# Antibody replacements at the surface of a bacterial DUF86 protein

A phenylalanine on a target helix, contacted by both antibody chains, is the landmark of this site on a bacterial DUF86 domain-containing protein. Every structure and binding outcome here is computed, and none has been measured.

Target sequence: MSRRDWKILFEDIVESINKIEEYIKGLSFEDFSHNSLIIDAVVRNIEIIGEASKNMPQAIQNKFHDIPWQKLKGIRNRIVHEYFKIDVSIIWFIIQNELNSLKGNIEKHLKEG

Starting antibody Fv: VH: EVQLVQSGAEVKKPGSSVKVSCKASGGTFSDYSYSWVRQAPGQGLEWMGVIDLEDGRINYAQKFQGRVTITADESTSTAYMELSSLRSEDTAVYYCARLNSFLLPGIQGDYWGQGTLVTVSS VL: NFMLTQPHSVSESPGKTVTISCTRSSGSIGIGLVQWYQQRPGSAPTTVIYDNSKRASGVPDRFSGSIDSSSNSASLTISGLKTEDEADYYCQSVDSSNSNNVFGGGTKLTVL

Here is the predicted structure of the unmutated complex.
């Protein structure tokens, strides 16, 4: 895998975060939790983040310690409750607590390198 | 099996500091976050702060901001909590635990240290 | 910046069902993940429910957790009550905007 391939994966993650932010803009948790179309769109982008993270070469994962690789690779499993139901509270928690910091760290690495 | 073993009980004077250790065995130390929670005699649980070893983030409860310092030493698999400017109301059992963990899939907070009694008296 | 309010005590007879409430003072109960802890006298707490409704390993299925947006609260429900369930129970949630953790005041469960 070339150096440009890992940067493309980072760019995919950032693009997915930006889409999530736009989809939820101005929504409360109650608004989000009752909007199945937006929930499905957010879940799709979370899955893209997880898949891009799984495809990242190990050498790159070892290089960037401020990226929570275990969390990201497991992110799809965290949002699925028993019997594969989507857990809206966990999705909202991820959006509020993880994605902004992740985006900032990735953007820094893309600009510096 | 994961175990969290804390340092022994301490008696401290007002105005001094205490540093409590929490040694983890089993599992990978740096894959987790570690919270510090205290419990005054006859009272409920009170969160003090957390260190996330996977991404290096540290958060303190507003009440303790400026008095608490949470650190970790990966080479010894040990987390630390230091509380300064001790007062009599800081007398409590201090616990380390994995709490509020979005950080890893699975059960969180199921591993608590045994607690460390810190007594602050003149 | 919110509080979690629990009843100070609840009691019920063996074999019956008890529900312990945990009401959030501001912000939606659904924006933080709710955990429930059991603590017996002289012991460290142990987790019984995490992520709103998931049972910790080894916890019997007669323990269940739920959240309710209309009352802005979480509930711990224990069915088939046993004398061994007598303990203090704490709810806990997080402020998603600043990662501050908040514990409820605790509920003493007595099994009569």
């Amino acid at each position: 895998m070339s150096r440009r391939d890992w940067k493309i994966l980072f760019e995919d993650i950032v693009e997915s975060i930006n889409k999530i932010e736009e989809y939820i803009k101005g929504l409360s948790f109650e608004d989000f939790s009752h909007n199945s179309l937006i929930i499905d769109a957010v879940v799709r982008n979370i899955e893209i983040i997880g898949e891009a993270s799984k495809n990242m070469p190990q050498a790159i994962q070892n290089k960037f310690h401020d990226i929570p690789w275990q969390k990201l690779k497991g992110i799809r499993n965290r949002i699925v409750h028993e019997y594969f139901k989507i857990d809206v509270s966990i999705i909202w928690f991820i959006i509020q607590n993880e994605l902004n910091s992740l985006k900032g760290n990735i953007e820094k690495h893309l600009k510096e390198g | 099996e994961v175990q969290l073993v804390q340092s022994g009980a301490e008696v401290k004077k007002p105005g001094s500091s205490v540093k409590v250790s929490c040694k983890a065995s089993g599992g990978t130390f740096s894959d987790y976050s570690y919270s510090w929670v205290r419990q005054a005699p006859g009272q409920g649980l009170e969160w003090m702060g957390v260190i996330d070893l996977e991404d290096g983030r540290i958060n303190y409860a507003q009440k303790f901001q400026g008095r608490v310092t949470i650190t970790a030493d990966e080479s010894t698999s040990t987390a630390y909590m230091e509380l300064s400017s001790l007062r009599s109301e800081d007398t409590a059992v201090y616990y380390c635990a994995r709490l509020n963990s979005f950080l890893l899939p699975g059960i969180q907070g199921d591993y608590w240290g045994q607690g460390t009694l810190v007594t602050v008296s003149s | 910046n919110f509080m979690l309010t629990q009843p100070h005590s609840v009691s019920e007879s063996p074999g019956k069902t008890v529900t312990i409430s945990c009401t959030r003072s501001s912000g939606s109960i659904g924006i933080g993940l709710v955990q429930w802890y059991q603590q017996r006298p002289g012991s460290a707490p142990t987790t019984v429910i995490y992520d709103n409704s998931k049972r910790a390993s080894g916890v019997p299925d007669r323990f269940s957790g739920s959240i309710d947006s209309s009352s802005n609260s979480a509930s711990l429900t224990i069915s088939g009550l046993k004398t061994e369930d007598e303990a203090d129970y704490y709810c806990q949630s997080v402020d998603s905007s600043n990662s501050n953790n908040v514990f409820g005041g605790g509920t003493k469960l007595t099994v009569l």

Antibody residues are marked HC (heavy chain) or LC (light chain), and unmarked residues belong to the target. Numbering runs sequentially along each chain.

At the start, that phenylalanine, Phe93, meets HC Phe102, LC Leu33 and LC Val94. Salt bridges join HC Asp52 to Lys71, HC Arg57 to Glu98, and LC Asp51 to Arg78. Each mutant is compared with its parent, the best design so far.

## HC S101Q/LC G30E

What do glutamine in CDR-H3 and glutamate in CDR-L1 do together?

Prediction: Binding is reduced, and the parent stays. HC Ser101 has no steady target partner, while the LC Gly30 backbone hydrogen-bonds to Ser89. The mutant cannot be placed reliably. Losing glycine may disturb the loop, but neither replacement is tested alone.

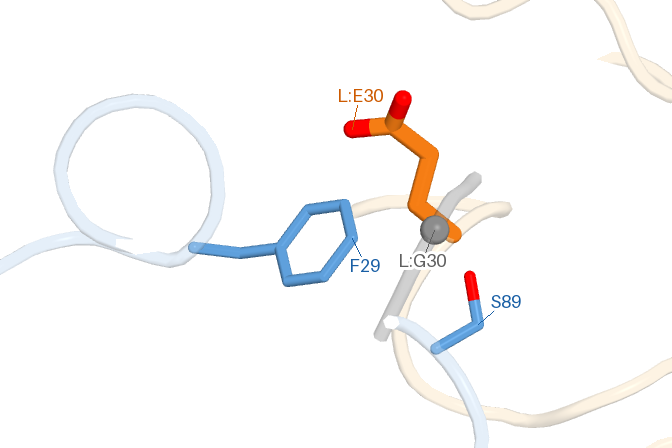
LC G30E near Phe29 and Ser89, with the old side chain gray, the new one orange and target residues blue. The close-ups each come from a single predicted structure, whose polar contacts are dashed; the text goes by what most predictions agree on, which may be fewer bonds.

## LC S28F

How does an aromatic ring at this CDR-L1 position fare?

Prediction: Binding is essentially unchanged, so serine remains. LC Ser28 grazes Phe29, whereas phenylalanine rests against it, and HC Pro105 gains contact with Asn77. Losses may offset this: LC Ile31 leaves Phe29, and LC Gly30 and LC Leu33 leave Ser89.

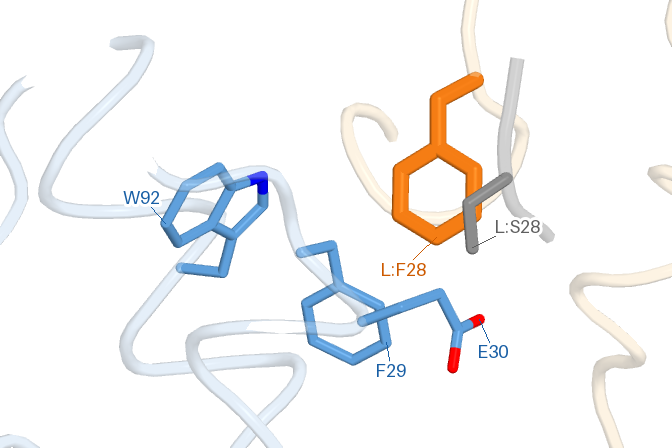
LC S28F with Phe29, Glu30 and Trp92.

## LC L33F/S99M

What if CDR-L1 and CDR-L3 both take larger, hydrophobic side chains?

Prediction: The modelled interface deteriorates, and the pair is dropped. In the parent, LC Leu33 nestles against Ser89, Ile90 and Phe93, and LC Ser99 hydrogen-bonds to Asn97. The mutant has no dependable binding arrangement, leaving its contacts unknown.

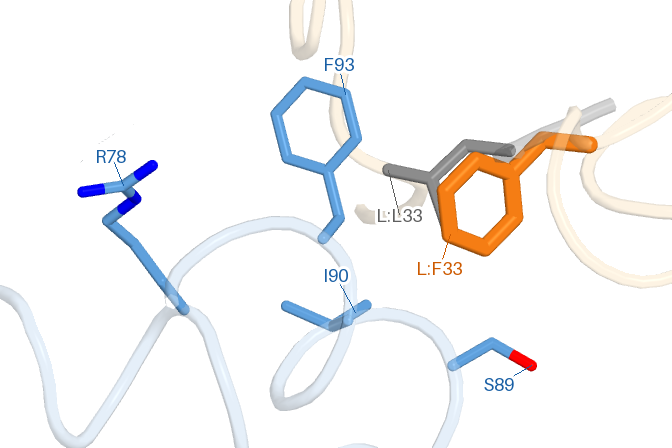
LC L33F with Arg78, Ser89, Ile90 and Phe93.

## HC N100P/LC I31V

What follows from proline in CDR-H3 and valine in CDR-L1?

Prediction: Affinity is expected to stay about level, and the parent is retained. Neither residue at HC position 100 steadily touches the target. LC Val31 keeps isoleucine's packing against Phe29 and Trp92, while LC Ser96 loses Gln96 and LC Ser99 loses Asn97.

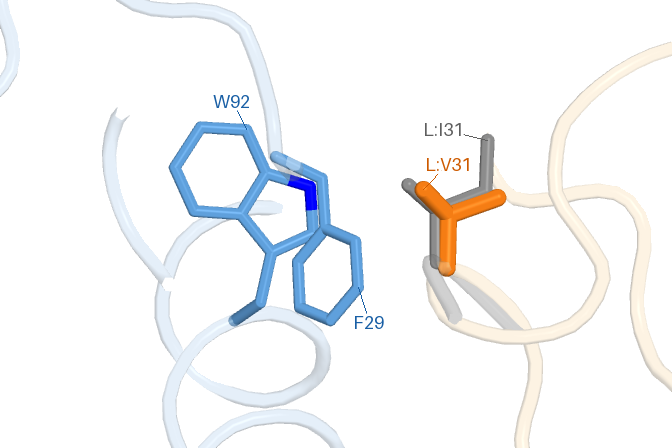
LC I31V with Phe29 and Trp92.

## LC S99M

What does the CDR-L3 methionine do alone?

Prediction: The effect is negative, so serine stays. Methionine lacks the hydroxyl with which LC Ser99 can bond to Asn97, and no convincing complex emerges. Since the previous mutant loses that bond without an overall penalty, methionine's bulk or hydrophobicity may matter more.

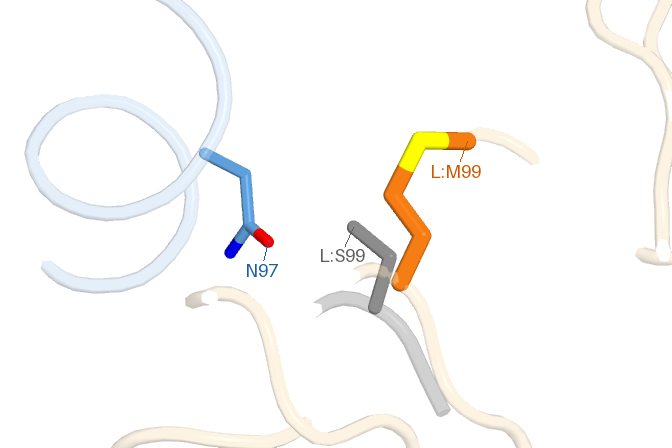
LC S99M beside Asn97, with the mutant laid onto the parent's pose.

## LC I31V

And the CDR-L1 valine alone?

Prediction: Modelled binding is improved, and this mutant becomes the parent. Valine, one carbon smaller than isoleucine, still offers a branched hydrophobic surface to Phe29 and Trp92. LC Ser96 and LC Ser99 again lose their partners, so the contacts do not explain the gain. The comparison suggests that HC N100P cancels this benefit in the earlier pair.

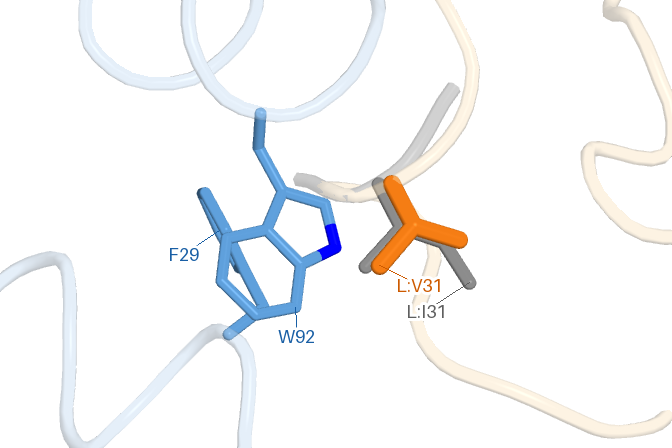
LC I31V beside Phe29 and Trp92.

## LC L33F

How does exchanging this CDR-L1 leucine for phenylalanine fare by itself?

Prediction: Computed affinity decreases sharply, and leucine is kept. Its fit against Ser89, Ile90 and Phe93 gives way to an uncertain placement of the antibody. A broad, rigid ring may be too large for the space.

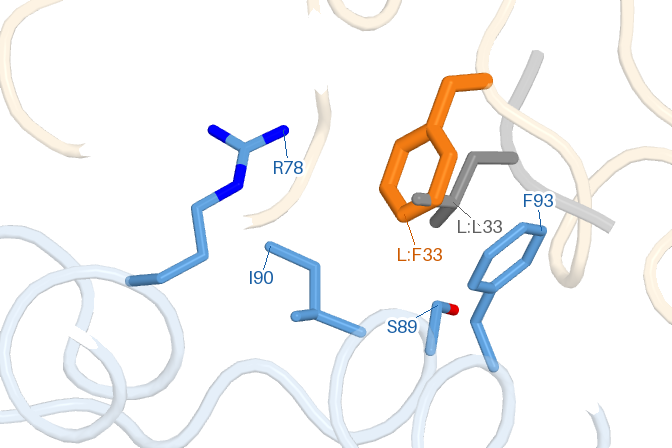
LC L33F among Arg78, Ser89, Ile90 and Phe93.

## LC L33M

What about flexible methionine at the same position?

Prediction: This replacement is expected to reduce affinity greatly and is discarded. Again, no reliable complex replaces leucine's packing. Methionine is hydrophobic and similar in volume, so leucine's branched shape probably matters as well as its size.

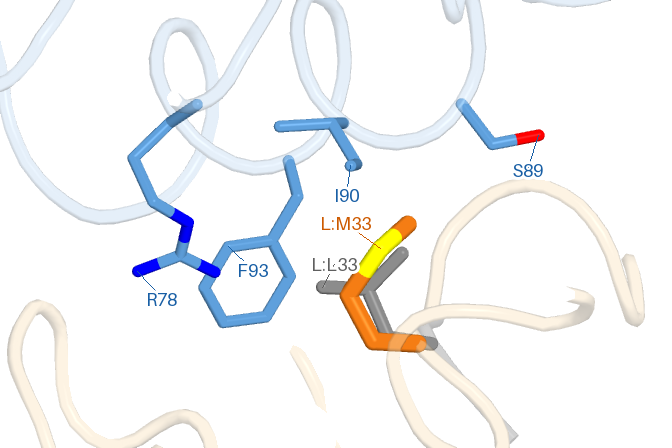
LC L33M with Arg78, Ser89, Ile90 and Phe93.

## HC E54S/L103F

What happens with a smaller residue in CDR-H2 and an aromatic one in CDR-H3?

Prediction: The modelled interface improves, and both replacements carry forward. HC Glu54 lies against Pro68, Gln70 and Lys71, bonding to the backbone of the latter two. Serine keeps the Pro68 contact and hydrogen-bonds to Lys71. HC Leu103 leans on Lys71, whereas HC Phe103 makes a backbone hydrogen bond with Arg78. Either change in polar contacts could help, and the credit cannot be divided.

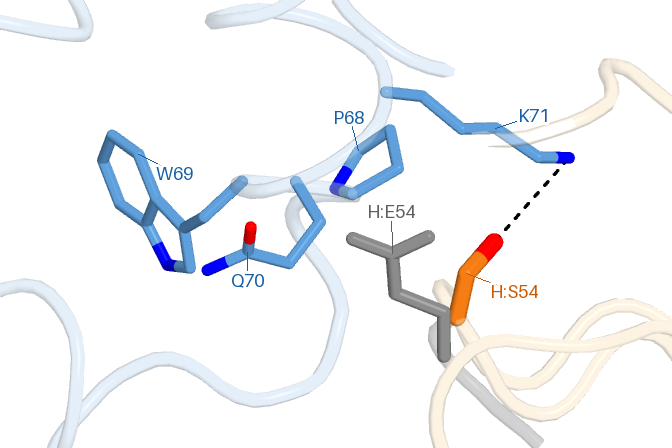
HC E54S with Pro68, Trp69, Gln70 and Lys71.

## LC S28D

Does a negative charge at this CDR-L1 position matter?

Prediction: The effect is roughly neutral, and the parent stands. Like serine, aspartate only brushes Phe29, though it also skims Glu30. Elsewhere, HC Phe102 loses contact with Glu98. With phenylalanine also tolerated, this position appears peripheral.

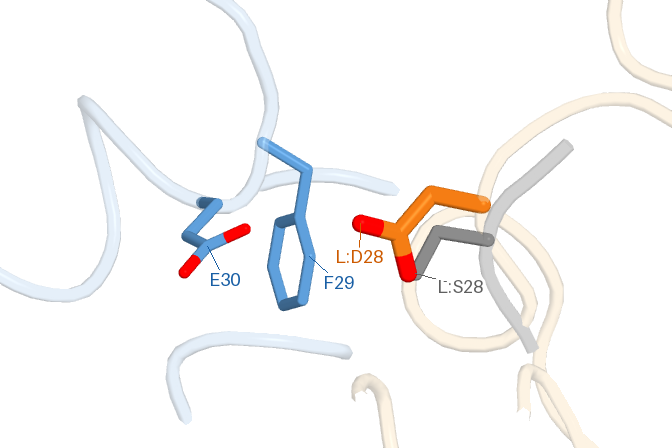
LC S28D with Phe29 and Glu30.

## LC D95V/S97F

What if two polar CDR-L3 residues become hydrophobic?

Prediction: Expected affinity decreases, so neither is adopted. The original residues have no steady target contacts, and both new ones make backbone hydrogen bonds with Asn97. HC Phe103 gains Ile75 and Glu98, but CDR-H2 loses packing: HC Ser54 with Pro68, HC Asp55 with Asp66, and HC Arg57 with the target's Ser101. Those losses may outweigh the gains.

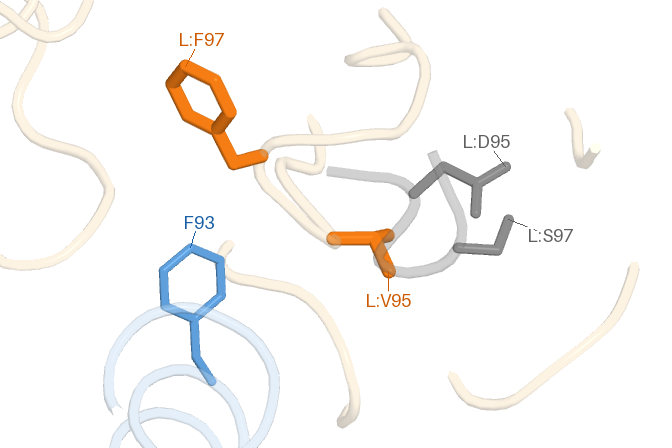
LC D95V/S97F near Phe93, with the parent laid onto the mutant's pose.

## HC S101T/F103W

How do threonine and tryptophan fare in CDR-H3?

Prediction: The pair is expected to enhance affinity and gives the new parent. HC Ser101 grazes Lys71, while threonine has no steady partner. HC Trp103 trades phenylalanine's backbone bond for packing against Lys71, Gly74 and Arg78. Glycine's lack of a side chain plausibly leaves room for the wide ring between the long lysine and arginine.

Elsewhere, LC Lys54 gains hydrogen bonds to the Arg78 and Val80 backbones. Lys71 loses its bond to HC Ser54 and its packing with HC Phe102, but also escapes the like charge of HC Arg57.

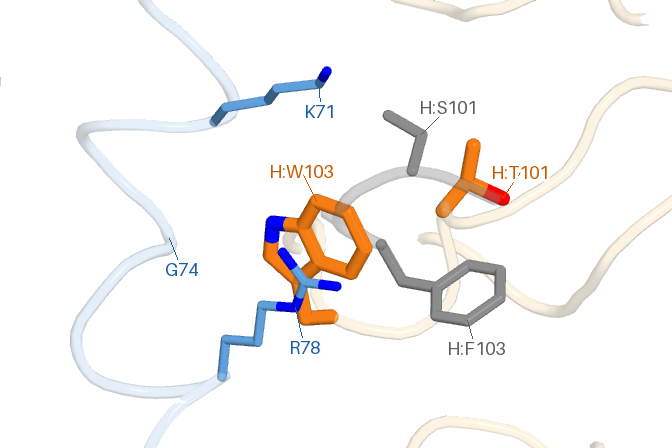
HC S101T/F103W with Lys71, Gly74 and Arg78, the parent laid onto the mutant's pose.

## LC G32E

What does glutamate do in place of this CDR-L1 glycine?

Prediction: The effect is strongly negative, and glycine stays. LC Gly32 lightly touches Phe93, and the mutant finds no trustworthy position on the target. A charged side chain may crowd that ring or distort the loop.

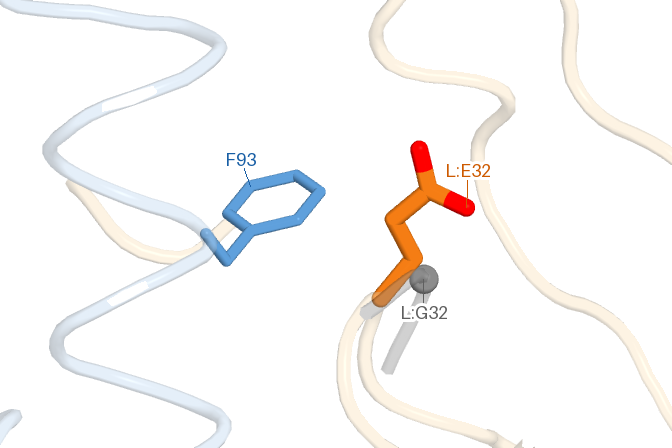
LC G32E beside Phe93, with the mutant laid onto the parent's pose.

## HC W103F/LC S53K

What comes of restoring phenylalanine in CDR-H3 while adding lysine to CDR-L2?

Prediction: Modelled binding is reduced, leaving the parent in place. HC Phe103 keeps Lys71 and Arg78 and reaches Ile94 and Glu98, but gives up Gly74. LC Ser53 brushes His81, whereas lysine finds no steady partner. HC Ser54 regains Lys71 and HC Phe102 meets Arg78, yet LC Gly30 and LC Lys54 lose their hydrogen bonds.

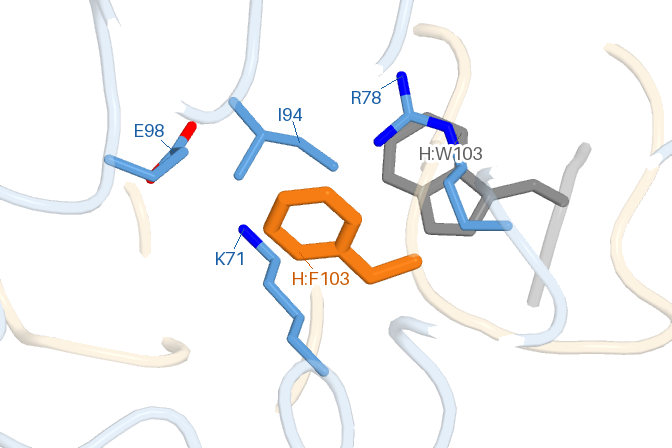
HC W103F with Lys71, Arg78, Ile94 and Glu98, the parent laid onto the mutant's pose.

## HC W103F

What does that phenylalanine do alone?

Prediction: Computed affinity decreases, so tryptophan is retained. The smaller ring contacts Lys71 and Ile75, leaving Gly74 and Arg78. LC Lys54 loses its bonds to the target backbone, and LC Ser96 loses its bond to Asn97. Because HC Thr101 is present in both designs, this isolates a contribution from tryptophan.

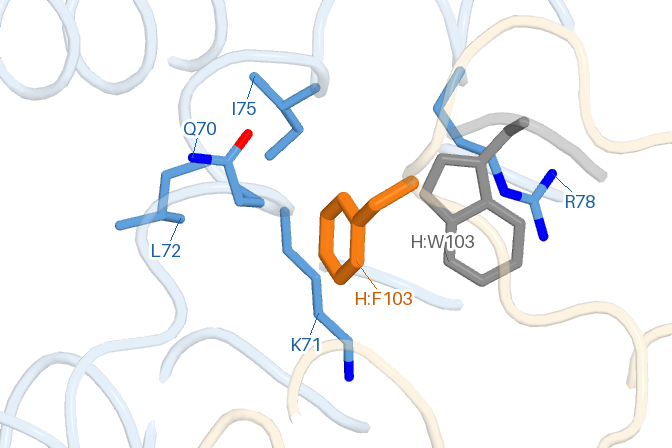
HC W103F with Gln70, Lys71, Leu72, Ile75 and Arg78, the parent laid onto the mutant's pose.

## HC G56K/LC L33T

How does lysine in CDR-H2 combine with threonine in CDR-L1?

Prediction: The modelled interface deteriorates severely, and both are dropped. HC Gly56 has no steady contact, while LC Leu33 sits against Ser89, Ile90 and Phe93. The mutant's placement is unresolved. Short, polar threonine is the likelier cause, given the other results at that position, but lysine may contribute.

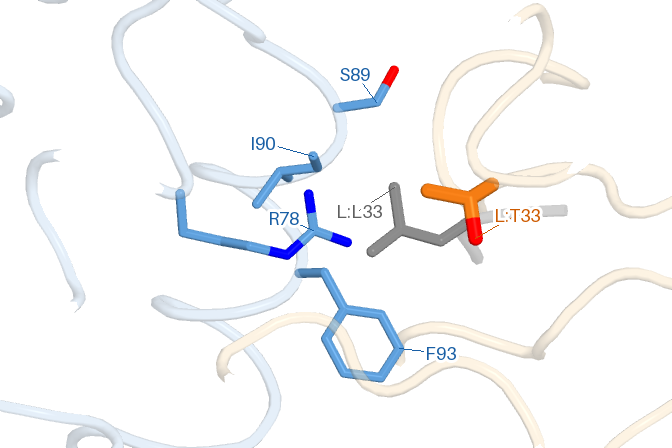
LC L33T with Arg78, Ser89, Ile90 and Phe93.

## What does this target want from a binder?

The best design carries HC E54S/S101T/L103W and LC I31V. Its predicted binding is greatly improved over the start, with moderate confidence in the modelled interface.

Final sequence: VH: EVQLVQSGAEVKKPGSSVKVSCKASGGTFSDYSYSWVRQAPGQGLEWMGVIDLSDGRINYAQKFQGRVTITADESTSTAYMELSSLRSEDTAVYYCARLNTFWLPGIQGDYWGQGTLVTVSS VL: NFMLTQPHSVSESPGKTVTISCTRSSGSIGVGLVQWYQQRPGSAPTTVIYDNSKRASGVPDRFSGSIDSSSNSASLTISGLKTEDEADYYCQSVDSSNSNNVFGGGTKLTVL

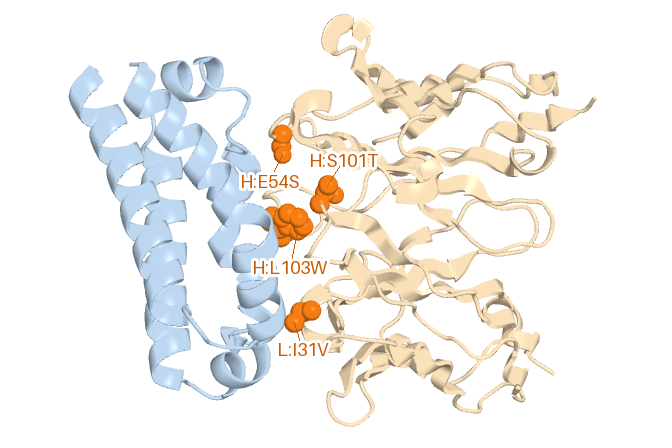
The final complex, with the target pale blue, the binder pale orange and side chains that differ from the start as orange spheres.

On the light chain, the predictions favor compact, branched hydrophobic residues: LC Val31 against Phe29 and Trp92, and LC Leu33 against Ser89, Ile90 and Phe93, with glycine at LC position 32. On the heavy chain, they favor the broad ring of HC Trp103 across Lys71, Gly74 and Arg78. HC Ser54 and HC Thr101 accompany gains, though their separate value is unknown.

The favored design also keeps the salt bridges from HC Asp52, HC Arg57 and LC Asp51, which no replacement tests directly. LC position 28 appears tolerant. The predictions argue against replacing LC Leu33, putting glutamate at LC position 32 or methionine at LC position 99, making LC positions 95 and 97 hydrophobic together, or shrinking HC Trp103 to phenylalanine.